# Minibinder designs against a MarR family regulator

The target was a MarR family transcriptional regulator from Desulfovibrionaceae.

Target sequence: MNATPPTADDLRPFPLRESLGFLLVRTALRLRLLGNTLLQEAGVDITVDQWGILNLLWEADGQTPVELARRADKDKPNVTRLLKILEDKGLVSREPDPADRRSHRIRLTEAGTSLKDQLLDLGVTCLERACQGLSRQEIATLKQLLNRVYANVS

Starting minibinder sequence: DREELAEIFRALRRFVRRFFPDDEELFEFLRDNEEAFNASDDEQFLLQILAFLAIFIAYQLRRRRRRRRR

Modelled complex:
């Protein structure tokens, strides 16, 4: 199925609040603020950035910092700093990589593992608030369109 | 370098208040950026948002200058 591509006039941002780029950035910013608010209200002492690293480890424990950086779309120094914070909070630990002594694998501690269910519930709450008033079909369409835009800029 | 970024946000906030006093959504966007900056461990993400804000402000200034010349 071949659709006519949009012209430059179709994508011209005017006024700003209707610009696709502005809408994406503004929405992402407010989602991060909501996530931090929900964490604070629940008494969970982490940020949404730390939460993102924990999510990756809950999916697959024992990753290296390089693997985590790639999957989080963050640079390696940023991830290394986040991991230090999580380690200082007792949520992760480092263990030597048997294959490479200069490398470490990151493991969840018991405390880090125990947060999973609570933070899953907070994530659902965040999404429910963000999508209030949207139908299931509208949410599915939004996801499809965002994935298409993402693929075009990747 | 967080202090340098905080000073940049303060300068942008002051500039926007002076030249765009009636733009409520711009004030909200700026406030949200500042709040996210204070609460975030991800400096790269915040730098990207700050760059977008600077581009938006430059766009609005060009529109304002065109109106004055007419």
């Amino acid at each position: 199925m071949n659709a006519t591509p949009p012209t430059a006039d179709d994508l011209r941002p005017f006024p700003l609040r209707e610009s696709l780029g502005f809408l994406l950035v503004r929405t992402a910013l407010r989602l991060r603020l909501l996530g931090n608010t929900l964490l604070q209200e629940a008494g969970v002492d982490i940020t949404v950035d730390q939460w993102g690293i924990l999510n990756l480890l809950w999916e697959a424990d024992g990753q290296t910092p390089v693997e985590l950086a790639r999957r989080a779309d963050k640079d390696k120094p940023n991830v290394t700093r986040l991991l230090k914070i999580l380690e200082d909070k007792g949520l992760v630990s480092r263990e030597p990589d048997p294959a490479d002594r200069r490398s470490h694998r990151i493991r969840l501690t018991e405390a880090g593992t125990s947060l999973k269910d609570q933070l899953l519930d907070l994530g659902v709450t965040c999404l429910e608030r963000a999508c209030q008033g949207l139908s299931r079909q509208e949410i599915a369409t939004l996801k499809q369109l965002l994935n298409r835009v993402y693929a075009n800029v990747s | 370098d967080r202090e340098e970024l905080a000073e940049i946000f303060r300068a942008l906030r002051r500039f926007v208040r002076r030249f765009f006093p009636d733009d409520e959504e711009l004030f909200e966007f700026l406030r949200d950026n500042e709040e996210a900056f204070n609460a975030s461990d991800d400096e790269q993400f915040l730098l990207q948002i700050l760059a977008f804000l600077a581009i938006f402000i430059a766009y609005q200034l060009r529109r304002r200058r065109r109106r004055r010349r007419r």

All structures and effects on binding were computed, and none was tested experimentally.

1. E35->L replaced a glutamate in binder helix 2 that rested against target L33. The predicted binding verdict for this edit: worsened. No reliable bound structure emerged, and the starting design remained the parent sequence. Leucine would ordinarily suit a hydrophobic neighbor, so the original contact did not explain the loss.

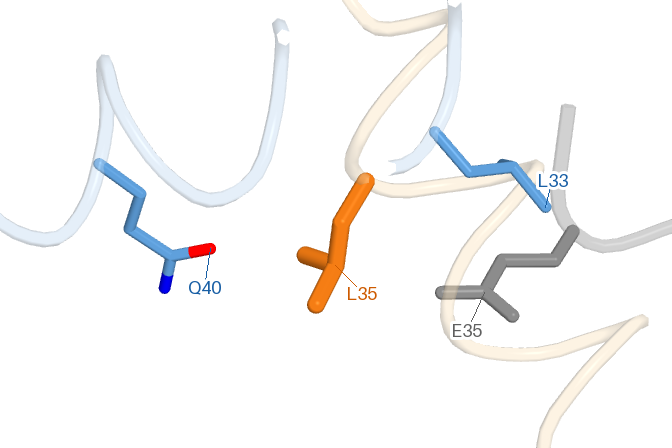
Binder edit E35->L, with the old side chain in gray, the new one in orange and target L33 and Q40 in blue. Each close-up shows one of several predicted models, with close polar atoms joined by dashes; the text follows the consensus of the predictions, so the two can differ.

2. D32->G/E35->Y/Q44->Y/F56->V altered helices 2 and 3. Binder D32 had formed a salt bridge with target R30 and touched L29 and L33. Binder E35 had met target L33, Q44 had grazed target K74 and D75, and F56 had contacted target L16. The edits made predicted binding weaker. The binder's placement became uncertain, possibly through loss of the salt bridge or because glycine loosened helix 2.

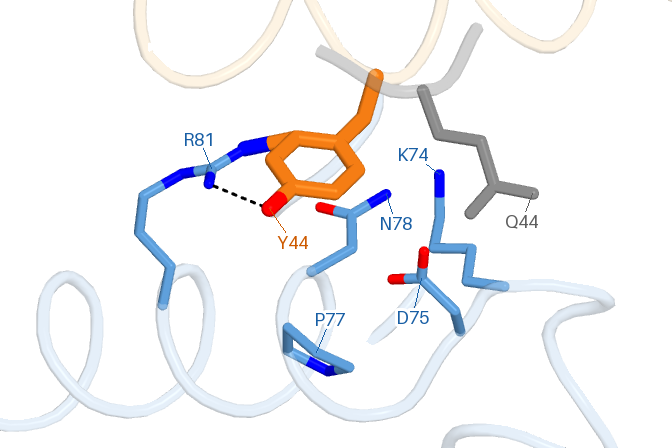
Binder edit Q44->Y near target K74, D75, N78 and R81.

3. D32->V/S40->Y replaced the binder's partner for target R30 and a loop serine hydrogen-bonded to target R32 and D49. As a result of the pair, expected affinity decreased. New contacts could not be assigned. Valine could not form a salt bridge, and tyrosine may have been too large for the serine's site.

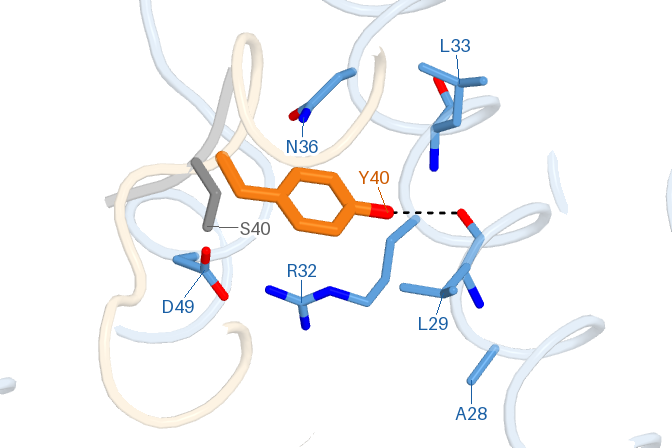
Binder edit S40->Y among target L29, R32, N36 and D49.

4. F29->V/E35->D/D42->I/Q44->R spanned helix 2, the following loop and helix 3. Binder F29 had lain against target F22, R26 and L29, while D42 had bonded with target D49, K74 and N78. Binder E35 had touched target L33, and Q44 had brushed target K74 and D75. Judged against the parent sequence, the set conferred diminished binding in the prediction. No dependable complex was obtained. Losing the aromatic ring or the loop's salt bridge to target K74 could have contributed.

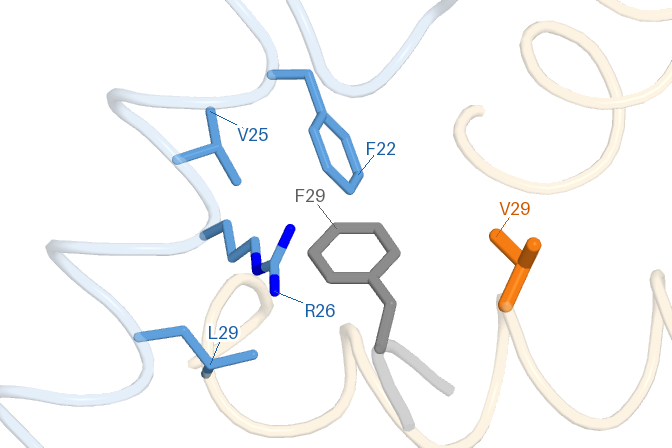
Binder edit F29->V facing target F22, V25, R26 and L29.

5. D32->V/N33->V/E35->M/S40->W put hydrophobic residues where helix 2 had met target L29, R30 and L33, and where the loop had bonded to target R32 and D49. It seemed that these edits left modeled affinity lower. The bound arrangement was unresolved. Despite its leucines, this target surface may have needed polar partners for its charged residues.

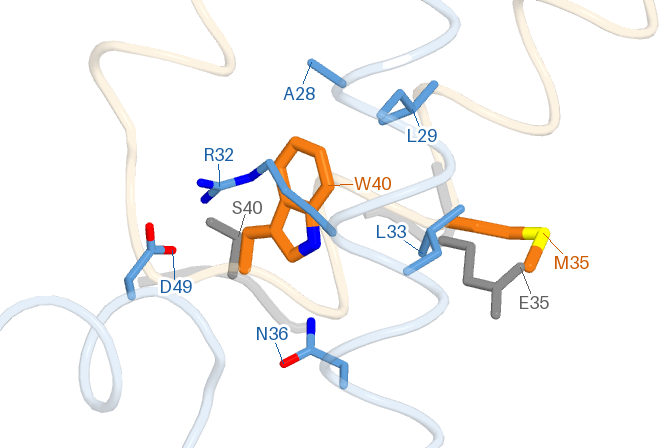
Binder edits S40->W/E35->M with target L29, R32, L33 and D49.

6. N33->S/F52->V shortened two binder side chains: N33 in helix 2 had contacted target L29, and F52 in helix 3 had contacted target F22 and V25. Taken together, the edits appeared to favor predicted binding, and this design became the parent sequence. Binder S33 only skimmed target L29, and V52 kept target V25. Binder D42 and Q44 gained packing against target D49 and K74, respectively. Less bulk may have let the binder settle differently, although neither edit was tested alone.

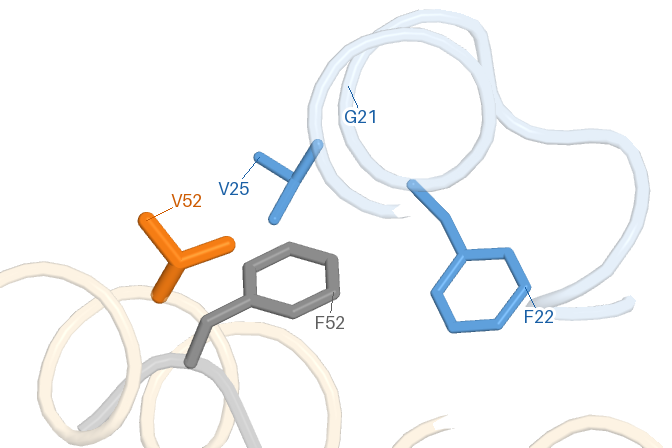
Binder edit F52->V beside target G21, F22 and V25.

7. E25->M/D41->K replaced two binder acids. E25 in helix 2 had leaned on target R17, while loop residue D41 had hydrogen-bonded to target T47 and Q50, touched I85 and sat near the like-charged D49. The computed binding verdict for the pair: greatly worsened. The model found no convincing placement. Lysine might have complemented target D49, but it could not accept hydrogen bonds as aspartate did, which perhaps mattered more.

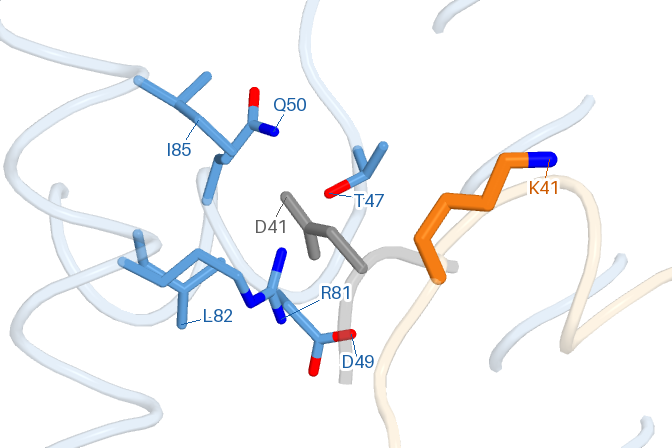
Binder edit D41->K among target T47, D49, Q50 and I85.

8. D32->T/F56->N removed the binder charge paired with target R30 and the ring lying against target L16 and F22. The edits were predicted to make binding weaker. Contacts were too uncertain to describe, but small neutral side chains were probably poor substitutes for the salt bridge, the aromatic packing or both.

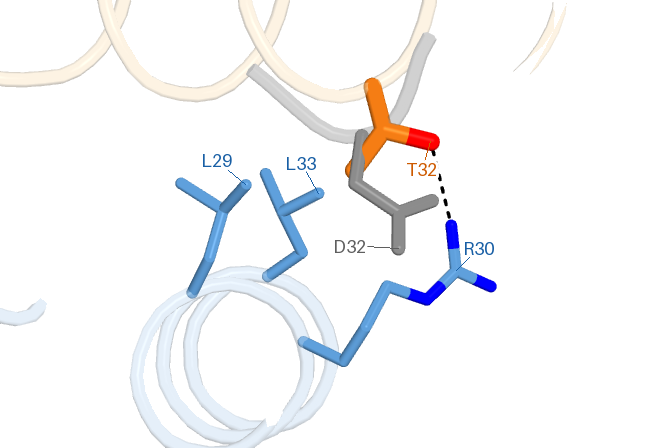
Binder edit D32->T beside target L29, R30 and L33.

9. E25->D/F29->W/A36->G/R66->S mainly altered helix 2. Binder E25 had touched target R17, F29 had fitted against target F22, V25 and L29, and A36 had grazed target L29 and L33. Binder R66 had no consistent partner. As a result of the edits, computed affinity fell sharply. No trustworthy bound structure remained. Tryptophan may have crowded the phenylalanine's site, and glycine may have destabilized the helix.

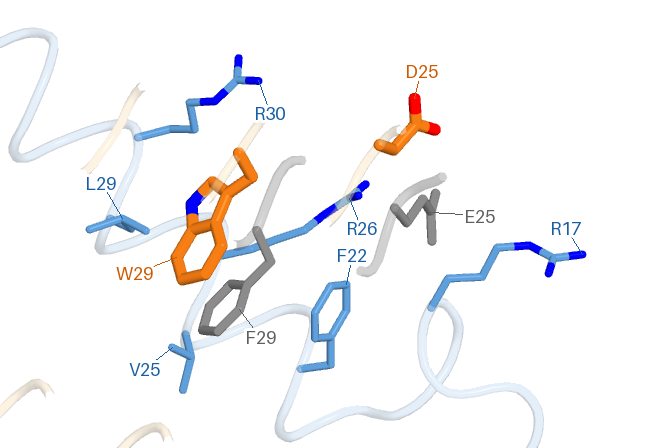
Binder edits F29->W/E25->D with target R17, F22, V25, R26 and L29.

10. E25->W/F37->I changed the binder residue against target R17 and a helix 2 residue without lasting target contact. Judged against the parent sequence, the pair conferred about the same predicted binding and was not kept. Binder W25 lay against target R17 and R26, while I37 stayed out of the interface. Binder D23 gained a salt bridge to target R17, and V52 reached target F22. The added contacts did not explain the lack of improvement.

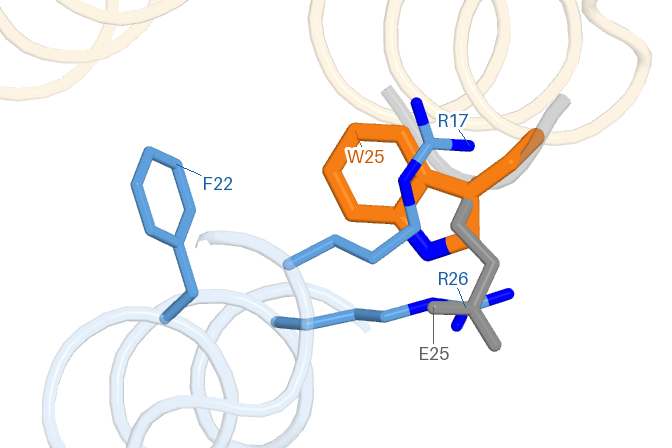
Binder edit E25->W near target R17, F22 and R26.

11. E35->H/D41->P replaced the binder glutamate against target L33 and the loop aspartate bonded to target T47 and Q50. The pair seemed to leave expected affinity far lower. The binder could not be placed reliably. Proline lacked the carboxylate and restricted the backbone, so it may have disrupted the loop, although the histidine could also have contributed.

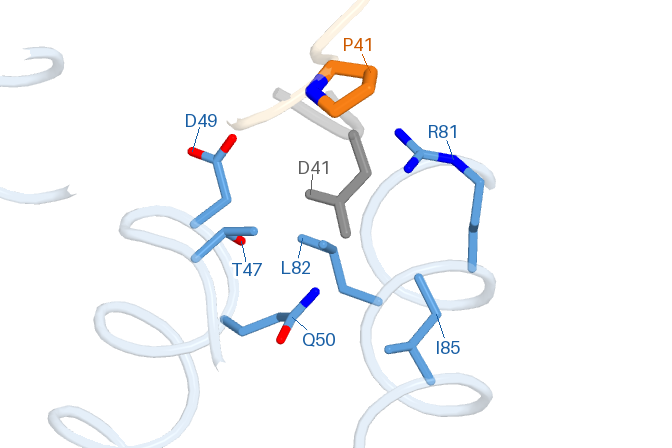
Binder edit D41->P among target T47, D49, Q50 and R81.

12. E25->W changed only the helix 2 glutamate resting on target R17. Taken on its own, the edit appeared to favor modeled binding, and it entered the parent sequence. Binder W25 contacted target L16, R17 and F22, while Q44 lost its packing against target K74. The broad indole ring probably covered this partly hydrophobic patch better than glutamate had. The comparison suggested that F37->I had canceled the benefit in design 10, perhaps by disturbing the binder's own packing.

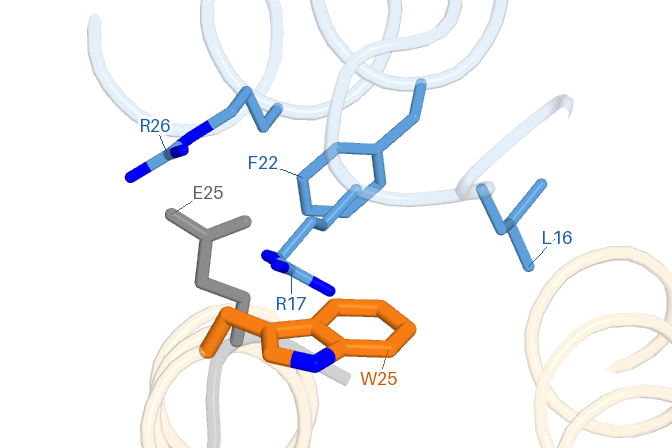
Binder edit E25->W with target L16, R17, F22 and R26.

13. D41->W/D42->W/F45->D/Y59->P altered the loop and helix 3. The binder aspartates had bonded with target T47, D49, Q50, K74 and N78. Binder F45 had rested on target R32, and Y59 had touched target L16 and hydrogen-bonded to the backbone of target F14. The predicted binding verdict for the set: much worsened. The complex was poorly defined. Bulky loop residues, lost polar bonds and a proline within a helix were all plausible causes.

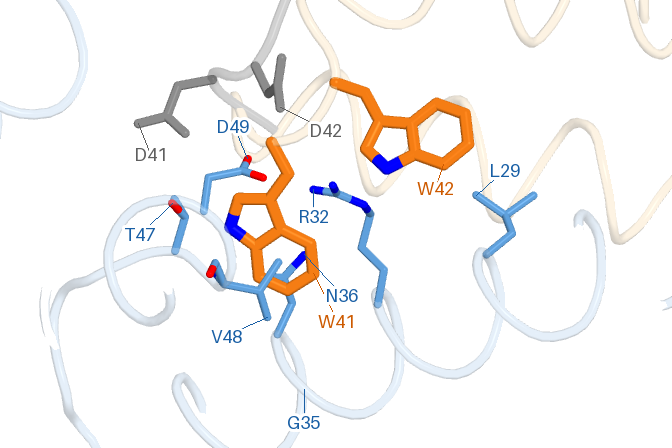
Binder edits D41->W/D42->W near target R32, N36, T47 and D49.

14. F20->L/F45->V/A58->G/R63->Y changed binder F45, which lay against target R32, and three residues without regular target contacts. The edits made essentially no difference to computed binding and were not retained. Binder V45 still met target R32, and Y63 reached target F14 and P15. Binder E28 gained a salt bridge to target R30, and F56 gained contact with target V25. A ring at position 45 seemed dispensable for contact, though gains and losses may have balanced.

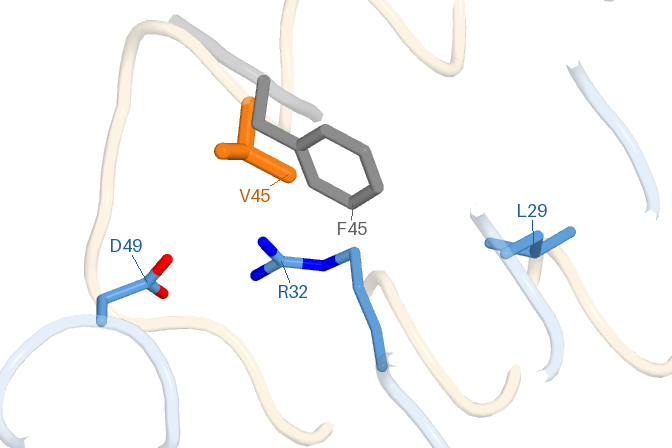
Binder edit F45->V beside target L29, R32 and D49.

15. F29->Y/A39->E/E43->D/F56->L affected helices 2 and 3. Binder F29 had contacted target F22, V25, R26 and L29, and A39 had grazed target N36 and T47. Binder E43 had met target R81, and F56 had met target L16 and F22. Judged against the parent sequence, the set conferred diminished predicted binding. Binder E39 hydrogen-bonded to target N36, while D43 and D23 formed salt bridges to target R81 and R17, respectively. However, target F22 lost binder residues 25 and 29, and target L16 lost binder residues 25 and 56. The new polar bonds apparently did not compensate for that packing.

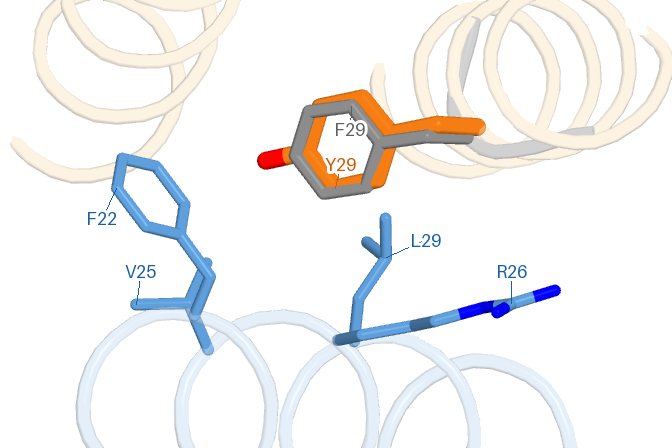
Binder edit F29->Y facing target F22, V25, R26 and L29.

16. F27->V/R63->Y replaced residues in binder helices 2 and 3, neither of which had consistently touched the target. The pair seemed to leave predicted affinity far higher, and both edits were carried forward. Binder V27 stayed out of the interface, while Y63 lay against target F14 and P15. Binder W25 and Y59 left target L16 as binder L26 met it, and binder W25 and E28 engaged target R26. Tyrosine plausibly suited the target's phenylalanine and proline rings. It had made the same contacts without a net gain in design 14, however, so the accompanying edits probably mattered.

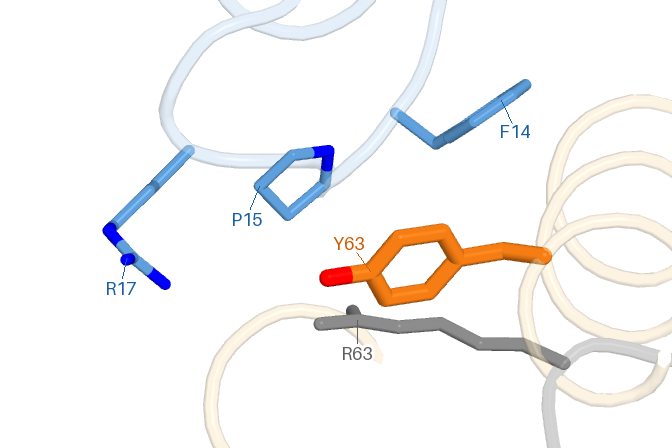
Binder edit R63->Y near target F14, P15 and R17.

17. D23->S/E35->L removed two binder acids, a loop aspartate with no persistent partner and the glutamate against target L33. As a result, modeled affinity decreased steeply. Binder S23 made no regular contact, and L35 still touched target L33. Elsewhere, binder W25 shifted from target R26 to L16, which binder L26 lost. Binder D41 traded packing against target I85 for T47, and S40 gained a hydrogen bond to target R32. These shifts did not clearly explain so large a loss, but design 1 had also disfavored E35->L.

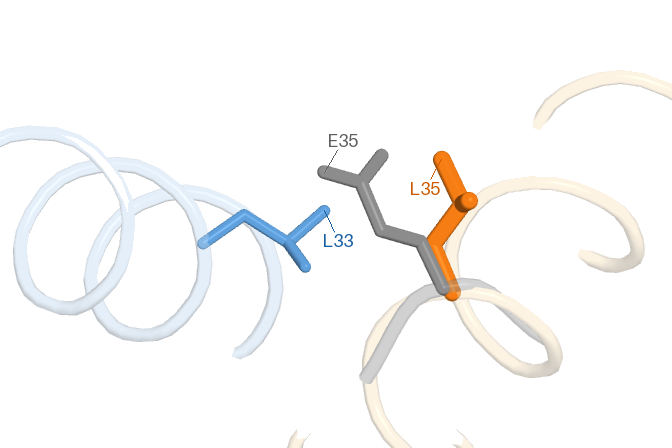
Binder edit E35->L beside target L33.

18. D32->M/D41->E/E43->Q/R66->I changed four charged binder residues. D32 and E43 had formed salt bridges with target R30 and R81, respectively, and D41 had bonded to target T47, D49, Q50 and R81. Binder R66 had touched target F14 near the like-charged R12. Taken as a group, the edits appeared to strongly disfavor computed binding. No credible bound arrangement emerged. The salt bridges were probably missed, and glutamate may have been too long for the loop site.

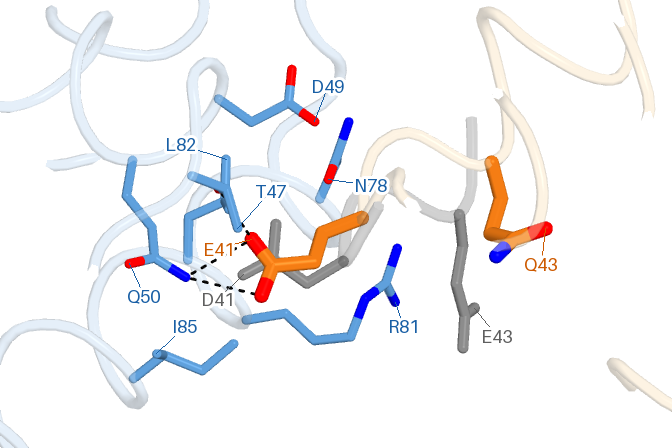
Binder edits D41->E/E43->Q among target T47, D49, Q50, N78 and R81.

19. F19->H/A39->Q/V52->N/Y59->M involved all three binder helices. F19 had no stable target contact, A39 had brushed target N36 and T47, V52 had met target V25, and Y59 had rested on target P13. The predicted binding verdict for the set: improved, making it the parent sequence. Binder Q39 packed against and hydrogen-bonded to target N36, N52 kept target V25, and M59 grazed target L16 and S19. Binder H19 remained outside the interface, and W25 regained target L16. Glutamine's reach and amide group offered a plausible explanation, but no design isolated that edit.

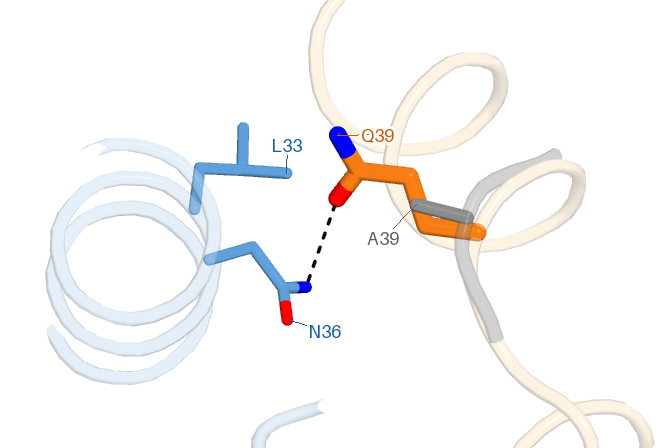
Binder edit A39->Q beside target L33 and N36.

Design 19 was the best overall and was predicted to bind far better than the start, with a confidently modeled interface. Relative to the starting sequence, it carried F19->H/E25->W/F27->V/N33->S/A39->Q/F52->N/Y59->M/R63->Y.

Final sequence: DREELAEIFRALRRFVRRHFPDDEWLVEFLRDSEEAFNQSDDEQFLLQILANLAIFIAMQLRYRRRRRRR

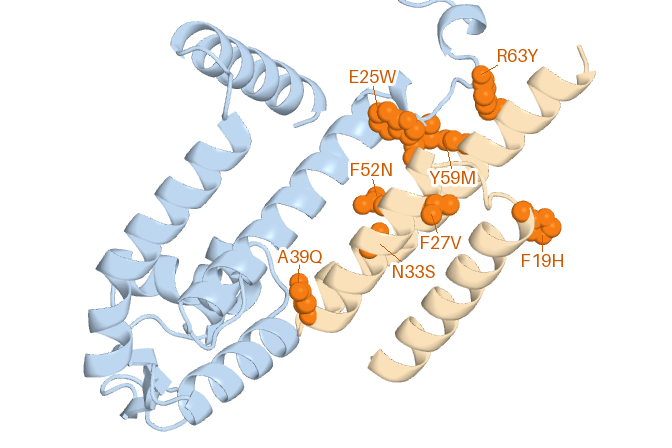
The whole final complex, with the target in pale blue, the binder in pale orange and side chains that differ from the start as orange spheres.

The predictions favored aromatic binder residues W25, F29 and F56 over the target patch formed by L16, F22, V25 and L29 and the adjacent R17 and R26. Binder Y63 extended this packing to target F14 and P15. Only W25 was shown to help as a single edit. Binder position 52 accepted the smaller valine or asparagine against target V25, and position 45 reached target R32 with either phenylalanine or valine.

Around that patch, the predictions favored acidic binder residues E28 and D32 opposite target R26 and R30, E35 beside target L33, and the amide of Q39 at target N36. In the binder loop, the short polar side chains of S40, D41 and D42 were preferred facing target D49, Q50, K74, N78 and R81.

The predictions argued against leucine at binder position 35, even next to a target leucine. Every design that replaced binder F29, D32, S40, D41, D42 or F56 also fared worse, although always alongside other edits. On that evidence, the changes to avoid were bulky or positive residues in that loop, loss of the acid facing target R30, and new polar bonds gained at the expense of packing against target L16 and F22.